The starting design is a 119-residue nanobody that sits against helices, a loop and a strand of its target, an ATPase from Flavobacteriales (possibly a single domain of it). Every structure and binding effect described here is computed, and nothing has been measured.

Target: MVKFIITGPESSGKTTLAKKLSEIYNICLVEEYARKYLNENENKYGFNDLLKIAYKQYENEKNCKQFCICDTDLITIKIWSNYKYSKCNSWIEEKIFKQSHEKRIYLLCKPDIKWEYDPQRENKKNRNEIFDIYEKEITKLNYPFFIIDGEKRLSKAQKIIKKFFK

Starting nanobody: QVQLVESGGGLVQAGGSLRLSCAASGSISNINSAGWYRQAPGKQRELVATIYSSGDTDYADSVKGRFTISRDNAKNTVYLQMNSLKPEDTAVYYCRHLIIVDGWSYRYWGQGTQVTVSS

Backbone model:
Amino acid sequence: MVKFIITGPESSGKTTLAKKLSEIYNICLVEEYARKYLNENENKYGFNDLLKIAYKQYENEKNCKQFCICDTDLITIKIWSNYKYSKCNSWIEEKIFKQSHEKRIYLLCKPDIKWEYDPQRENKKNRNEIFDIYEKEITKLNYPFFIIDGEKRLSKAQKIIKKFFK
Amino acid sequence: QVQLVESGGGLVQAGGSLRLSCAASGSISNINSAGWYRQAPGKQRELVATIYSSGDTDYADSVKGRFTISRDNAKNTVYLQMNSLKPEDTAVYYCRHLIIVDGWSYRYWGQGTQVTVSS
């Protein structure tokens, strides 16, 4: 089992990239469950909701067989929890550790897509700070990762995925 | 080709100090992060200290306050200052450099340097 984890700050193009890669290679896609969860809960959530989201995200990874494209994973929820609440449920930490024995390849999307005005989004500085947090967390776990930046993000990601196919 | 060369290990009495260094050879211009790991006989290799591209550092709980990691980017060298050494610190110490080339992360490991702390 090889899992390609598409991750990074919001507005870094990760969801679009994950969907395209899944379609091109006919690979099982694990969507970001948080989006569905928040829509069903009127975008309201607290600390304990992050555990519910994490549980479903973790379980959904088990639906794939040989290869998997994941639109984020538990590391995103850990970063989210720590950034907003300065704490993270121990279950999330334990499952991240258990997953460290899996073959996981991280495609880390840089937030360098042209900034568009959005009154609900934070400034460019916060996205860069969050990107550094992602890089640090992935580095701690000794995962192989590739920084997806600039133009031609799809073709860059394809070069990486092709290394695992004949 | 990248080779990492550790130096500064040896035998020291408990309470003493050592400074490890790890220089990268070859045509490397961009070390993203670096770290020190150690492995005692019969144990798994464990993280000791890491310095990230941001300049942030992390330490294992067992070495906090005694060890200090630093780097010289111009020399592609990482250092570990080890103070107040204990017999439990006896291990082979390995350096690791993480380099980003065309977006891809590459991890390079040294061959190790022995640190022995006598009581």

Numbering is sequential along each chain, with no antibody scheme applied. The binder's CDR3 loop lies along the target's F145–I147 strand, while CDR1 and CDR2 face the helix bearing E135, K136, T139 and K140. All edits are to the binder, and each mutant is compared with the baseline, the best design so far.

In CDR3, G103 makes a backbone-to-backbone hydrogen bond with the target's I147. What does G103Y do?

It is predicted to impair binding severely, and the mutant cannot be placed reliably on the target. Glycine takes little room and allows unusual backbone angles, either of which may be needed for this pairing.

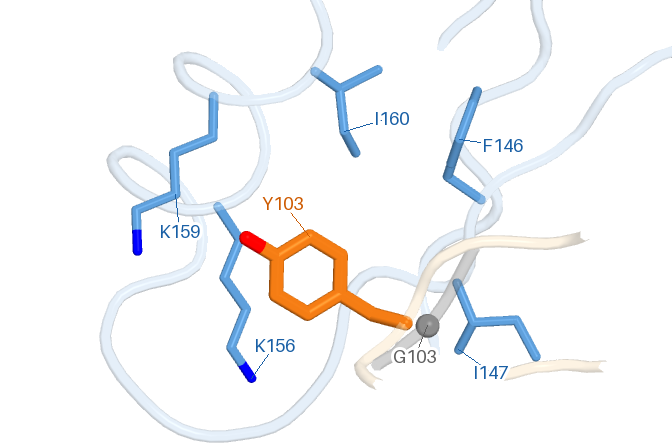
G103Y near the target's F146, I147 and I160, with the old side chain gray, the new one orange and target residues blue. Dashes in these pictures mark polar contacts in a single prediction; only those that persist from model to model count as bonds in the text.

Further along CDR3, R107 rests on the target's N142 and hydrogen-bonds to the backbone of Y143. How does R107S fare?

This mutant is expected to be a much stronger binder and becomes the baseline. Serine only grazes N142, but contacts appear elsewhere: the binder's Y37 and R96 hydrogen-bond to the target backbone at K140 and T139, respectively, and its Q44 meets the target's F97. Removing the long, charged side chain may let the nanobody settle closer.

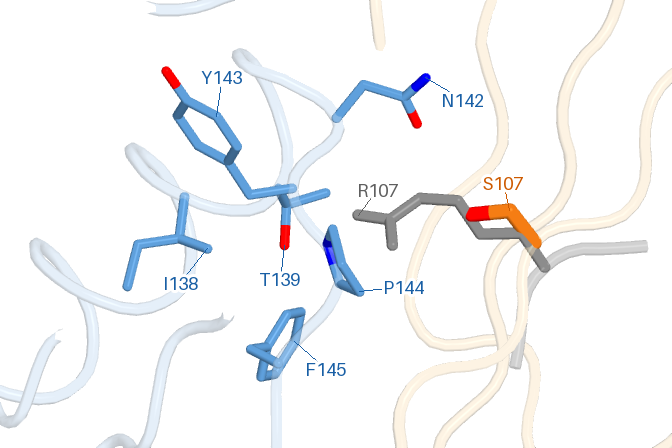
R107S beside the target's N142, Y143 and P144.

N32, in CDR1, hydrogen-bonds to the target's E135. What follows from N32Y?

The edit is computed to be favorable and is carried forward. Tyrosine gives up the hydrogen bond and lies against the target's E135 and T139. A broad ring covering the helix surface is probably worth more than an exposed polar bond that water can replace.

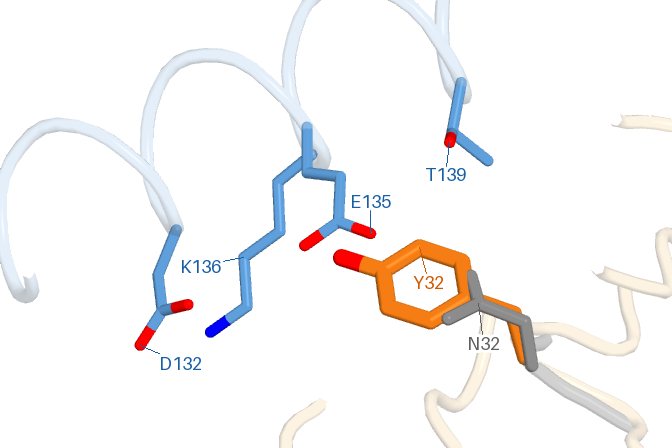
N32Y with the target's E135, K136 and T139.

The CDR3 residue W104 touches the target's F146, I160 and K163. What is the effect of W104L?

It is expected to hurt considerably. Leucine keeps F146 but reaches neither I160 nor K163, so it likely gives up the ring's coverage with nothing in return.

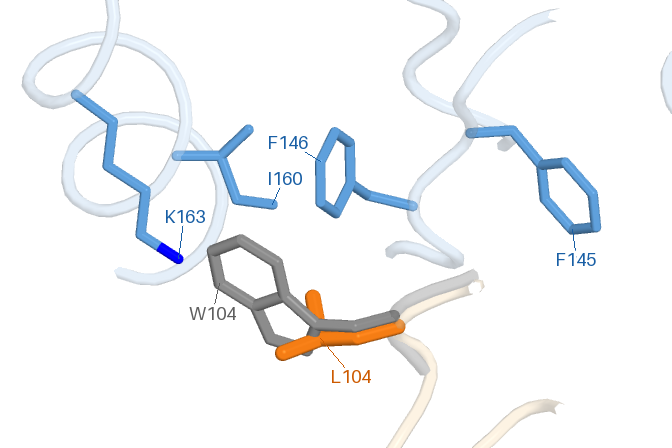
W104L with the target's F146, I160 and K163.

In CDR2, D56 forms a salt bridge with the target's K136. What happens with D56L?

The prediction is a far weaker binder. The bridge disappears, leucine merely brushes the target's D132, and the nanobody shifts. Its Y32 moves from the target's T139 to I147, and its Y37 loses hydrogen bonds to the target backbone. New contacts from the binder's S33 and Y52 do not appear to compensate, suggesting that the charge pair helps fix the pose.

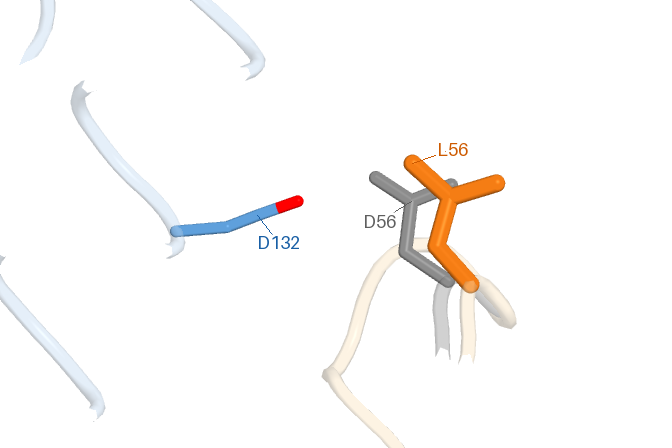
D56L near the target's D132, with the old binder laid onto the new pose.

Y106, in CDR3, has no lasting contact with the target. How does Y106F compare?

Predicted binding is essentially unchanged, and the baseline keeps tyrosine. Phenylalanine also stays clear of the target, so the missing hydroxyl probably had little role at the interface.

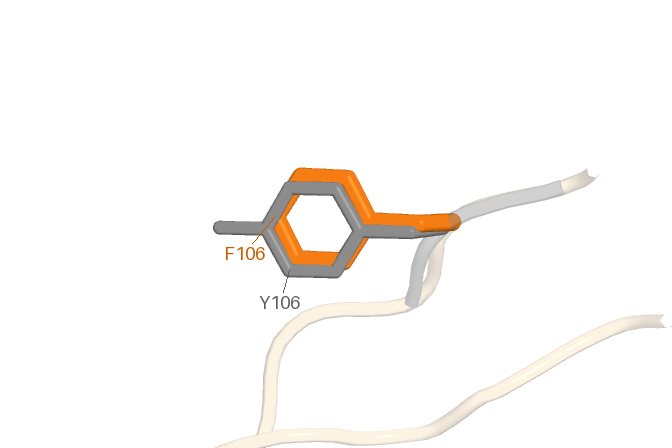
Y106F, with no target residue close enough to be drawn.

W104 still covers the target's F146, I160 and K163, while S107 lightly touches its N142. What do W104E and S107H do together?

The pair is predicted to improve binding, and both edits enter the baseline. Glutamate keeps contact with F146 and forms a salt bridge with K163, which leucine could not offer. Histidine sits against N142 and is shorter and usually less charged than the original arginine. Either edit could be responsible, since neither is tested alone.

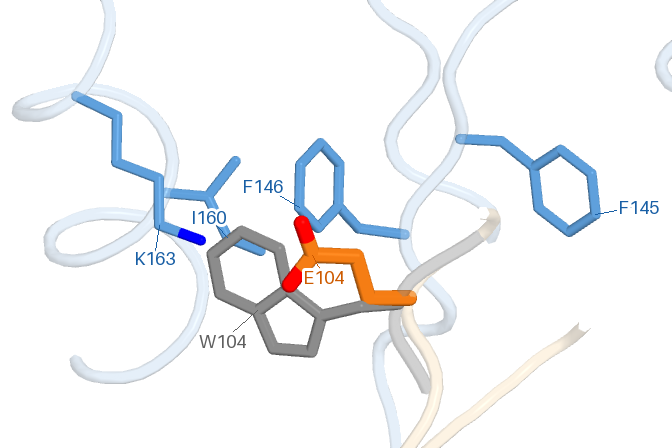
W104E with the target's F146, I160 and K163.

L98, in CDR3, nestles against the target's T139 and F145. What comes of L98Q?

This edit is computed to be strongly unfavorable, and no dependable pose emerges. Glutamine is similar in size but polar, and burying its amide beside a phenyl ring would likely cost hydrogen bonds to water.

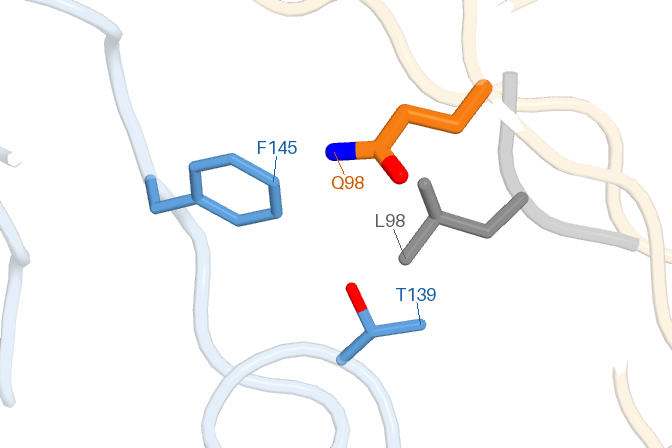
L98Q with the target's T139 and F145.

The CDR1 residue S33 makes only glancing contact with the target's T139. Where does S33D lead?

It is expected to hurt badly, leaving the nanobody's position uncertain. So light a contact does not explain the result, though the site may be too confined for a larger side chain, especially a charged one.

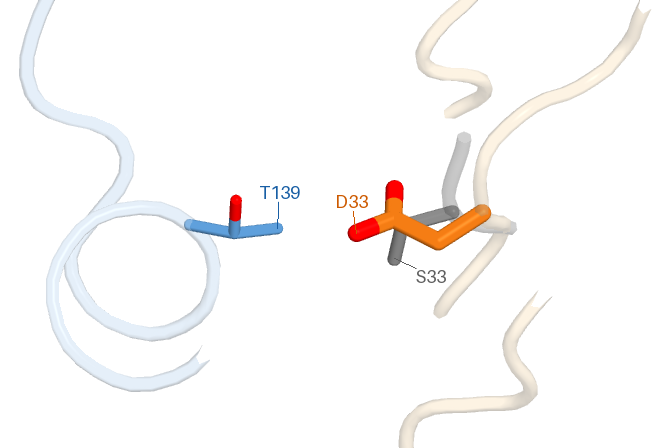
S33D near the target's T139, with the mutant laid onto the baseline's pose.

S29, in CDR1, makes no consistent target contact, whereas L98 touches the target's T139 and F145. How does the combination of S29R and L98V fare?

The mutant is expected to be a much weaker binder. Arginine finds no steady partner, and valine keeps T139 but loses F145. The binder's R96 and I100 gain packing, but its Y37 stops packing against the target's K140, and its Q44 loses hydrogen bonds to F97 and S100. This mutant alone cannot divide the cost between the edits.

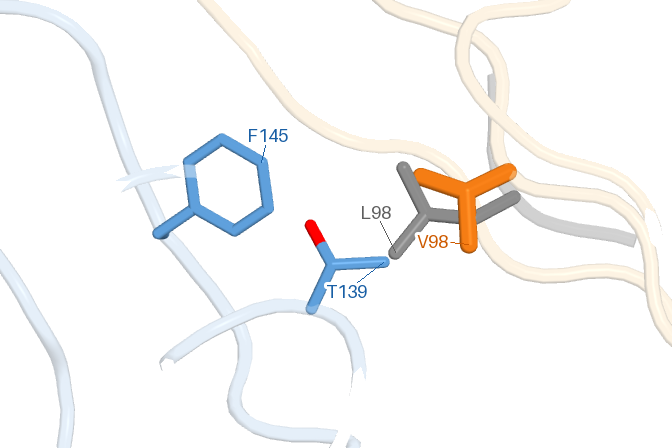
L98V with the target's T139 and F145.

In the current baseline, Y32 lies against the target's T139. What does Y32V change?

Binding is predicted to be sharply impaired, and the complex has no trustworthy arrangement. Valine is hydrophobic but short and branched near the backbone, so it probably cannot cover the helix as the ring does.

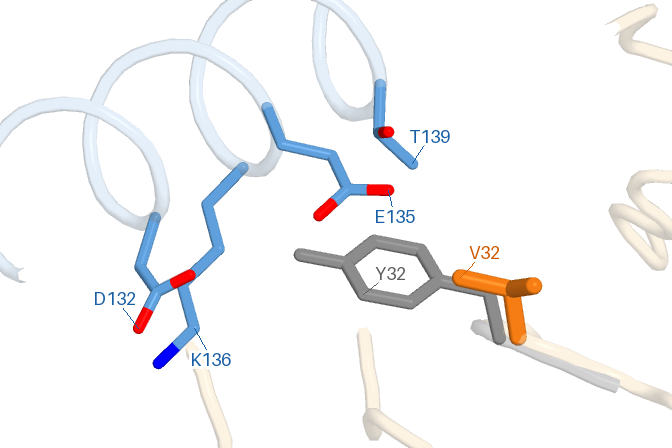
Y32V with the target's E135, K136 and T139.

L98 spans the target's T139 and F145. What does L98V do on its own?

It is computed to be unfavorable, though less so than with S29R. Valine again loses F145, and the binder's Y37, Q44 and E46 lose contacts at the target's K140 and F97. Together with L98Q, this suggests the site needs both leucine's reach and its nonpolar character. S29R seems to have added a cost of its own, for reasons the contacts leave unclear.

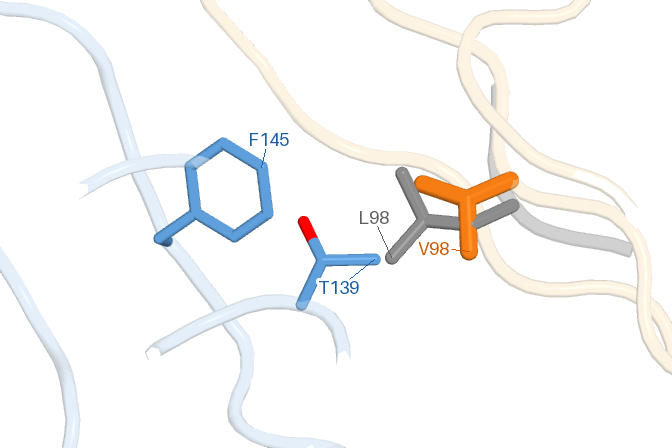
The single edit L98V with the target's T139 and F145.

D58, in CDR2, both leans on the target's K140 and forms a salt bridge with it. What results from D58W?

A large loss of binding is predicted, and the pose is unresolved. Tryptophan removes the charge that complements the lysine, and its bulk may also crowd the site.

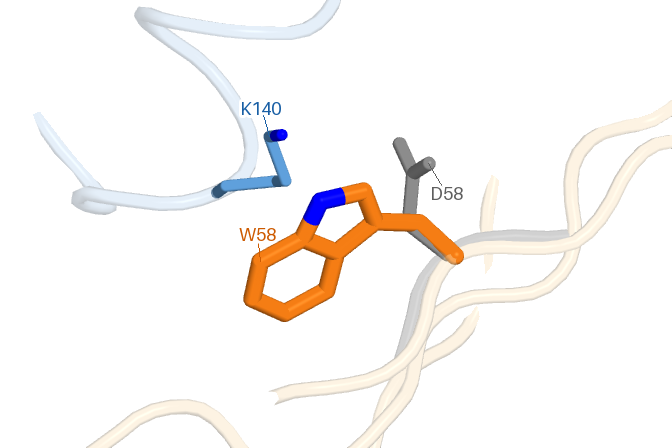
D58W near the target's K140, with the mutant laid onto the baseline's pose.

Y32 rests on the target's T139, and neighboring S33 just reaches it. What happens when Y32P and S33V are combined?

The pair is expected to hurt greatly, and no convincing placement is found. Proline removes the ring and constrains the backbone, while valine adds bulk in place of serine. Their effects cannot be separated, though the result agrees with the earlier edits at both positions.

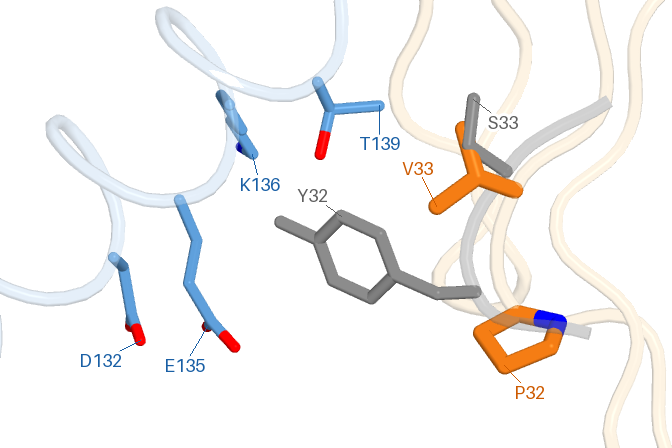
Y32P and S33V near the target's E135 and T139, with the mutant laid onto the baseline's pose.

G103 retains its backbone hydrogen bond with the target's I147. What is the outcome of G103F?

This mutant is expected to be a far weaker binder, with no well-defined pose. Phenylalanine behaves like tyrosine here, which points to ring bulk or lost backbone freedom rather than the hydroxyl.

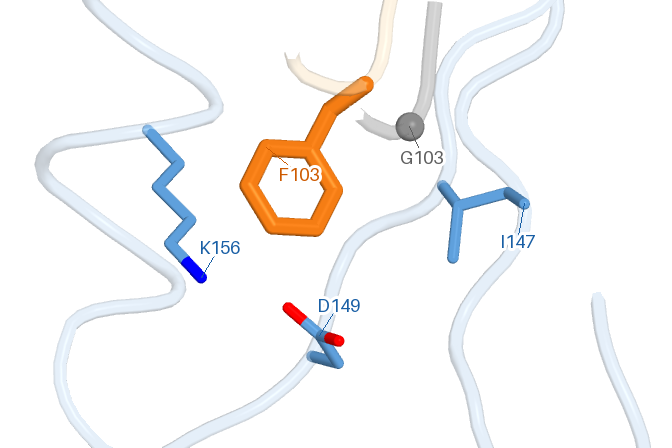
G103F near the target's I147, D149 and K156.

The best design overall carries N32Y, W104E and R107H, the last reached by way of serine. Its interface is modelled with confidence, and it is predicted to bind much more strongly than the starting nanobody.

Final nanobody: QVQLVESGGGLVQAGGSLRLSCAASGSISNIYSAGWYRQAPGKQRELVATIYSSGDTDYADSVKGRFTISRDNAKNTVYLQMNSLKPEDTAVYYCRHLIIVDGESYHYWGQGTQVTVSS

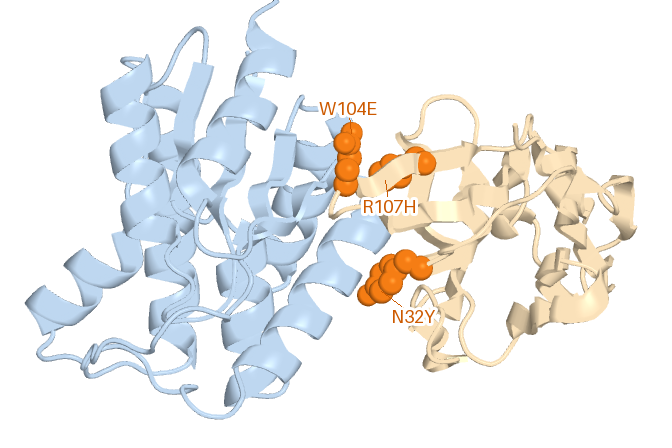
The final complex, with the target pale blue, the binder pale orange and the side chains that differ from the start as orange spheres.

Against this target, the predictions favor a CDR3 that pairs with the F145–I147 strand through the binder's G103 and S105, with glycine kept at 103. They favor leucine at binder position 98 to span the target's T139 and F145, an aromatic ring at 32 against T139, and a small serine at 33. The target's K136 and K140 are best met by the acidic side chains of D56 and D58.

At binder position 104, the favored side chains reach the target's K163 as well as F146, as tryptophan and glutamate do. At 107, serine, or histidine alongside E104, is preferred to arginine, perhaps because it lets the binder's Y37, Q44 and R96 engage the target around F97 and T139–N142.

The predictions argue against aromatic rings at binder position 103, polar or shorter side chains at 98, losing the ring at 32, aspartate at 33, leucine at 104, and hydrophobic replacements for the aspartates at 56 and 58.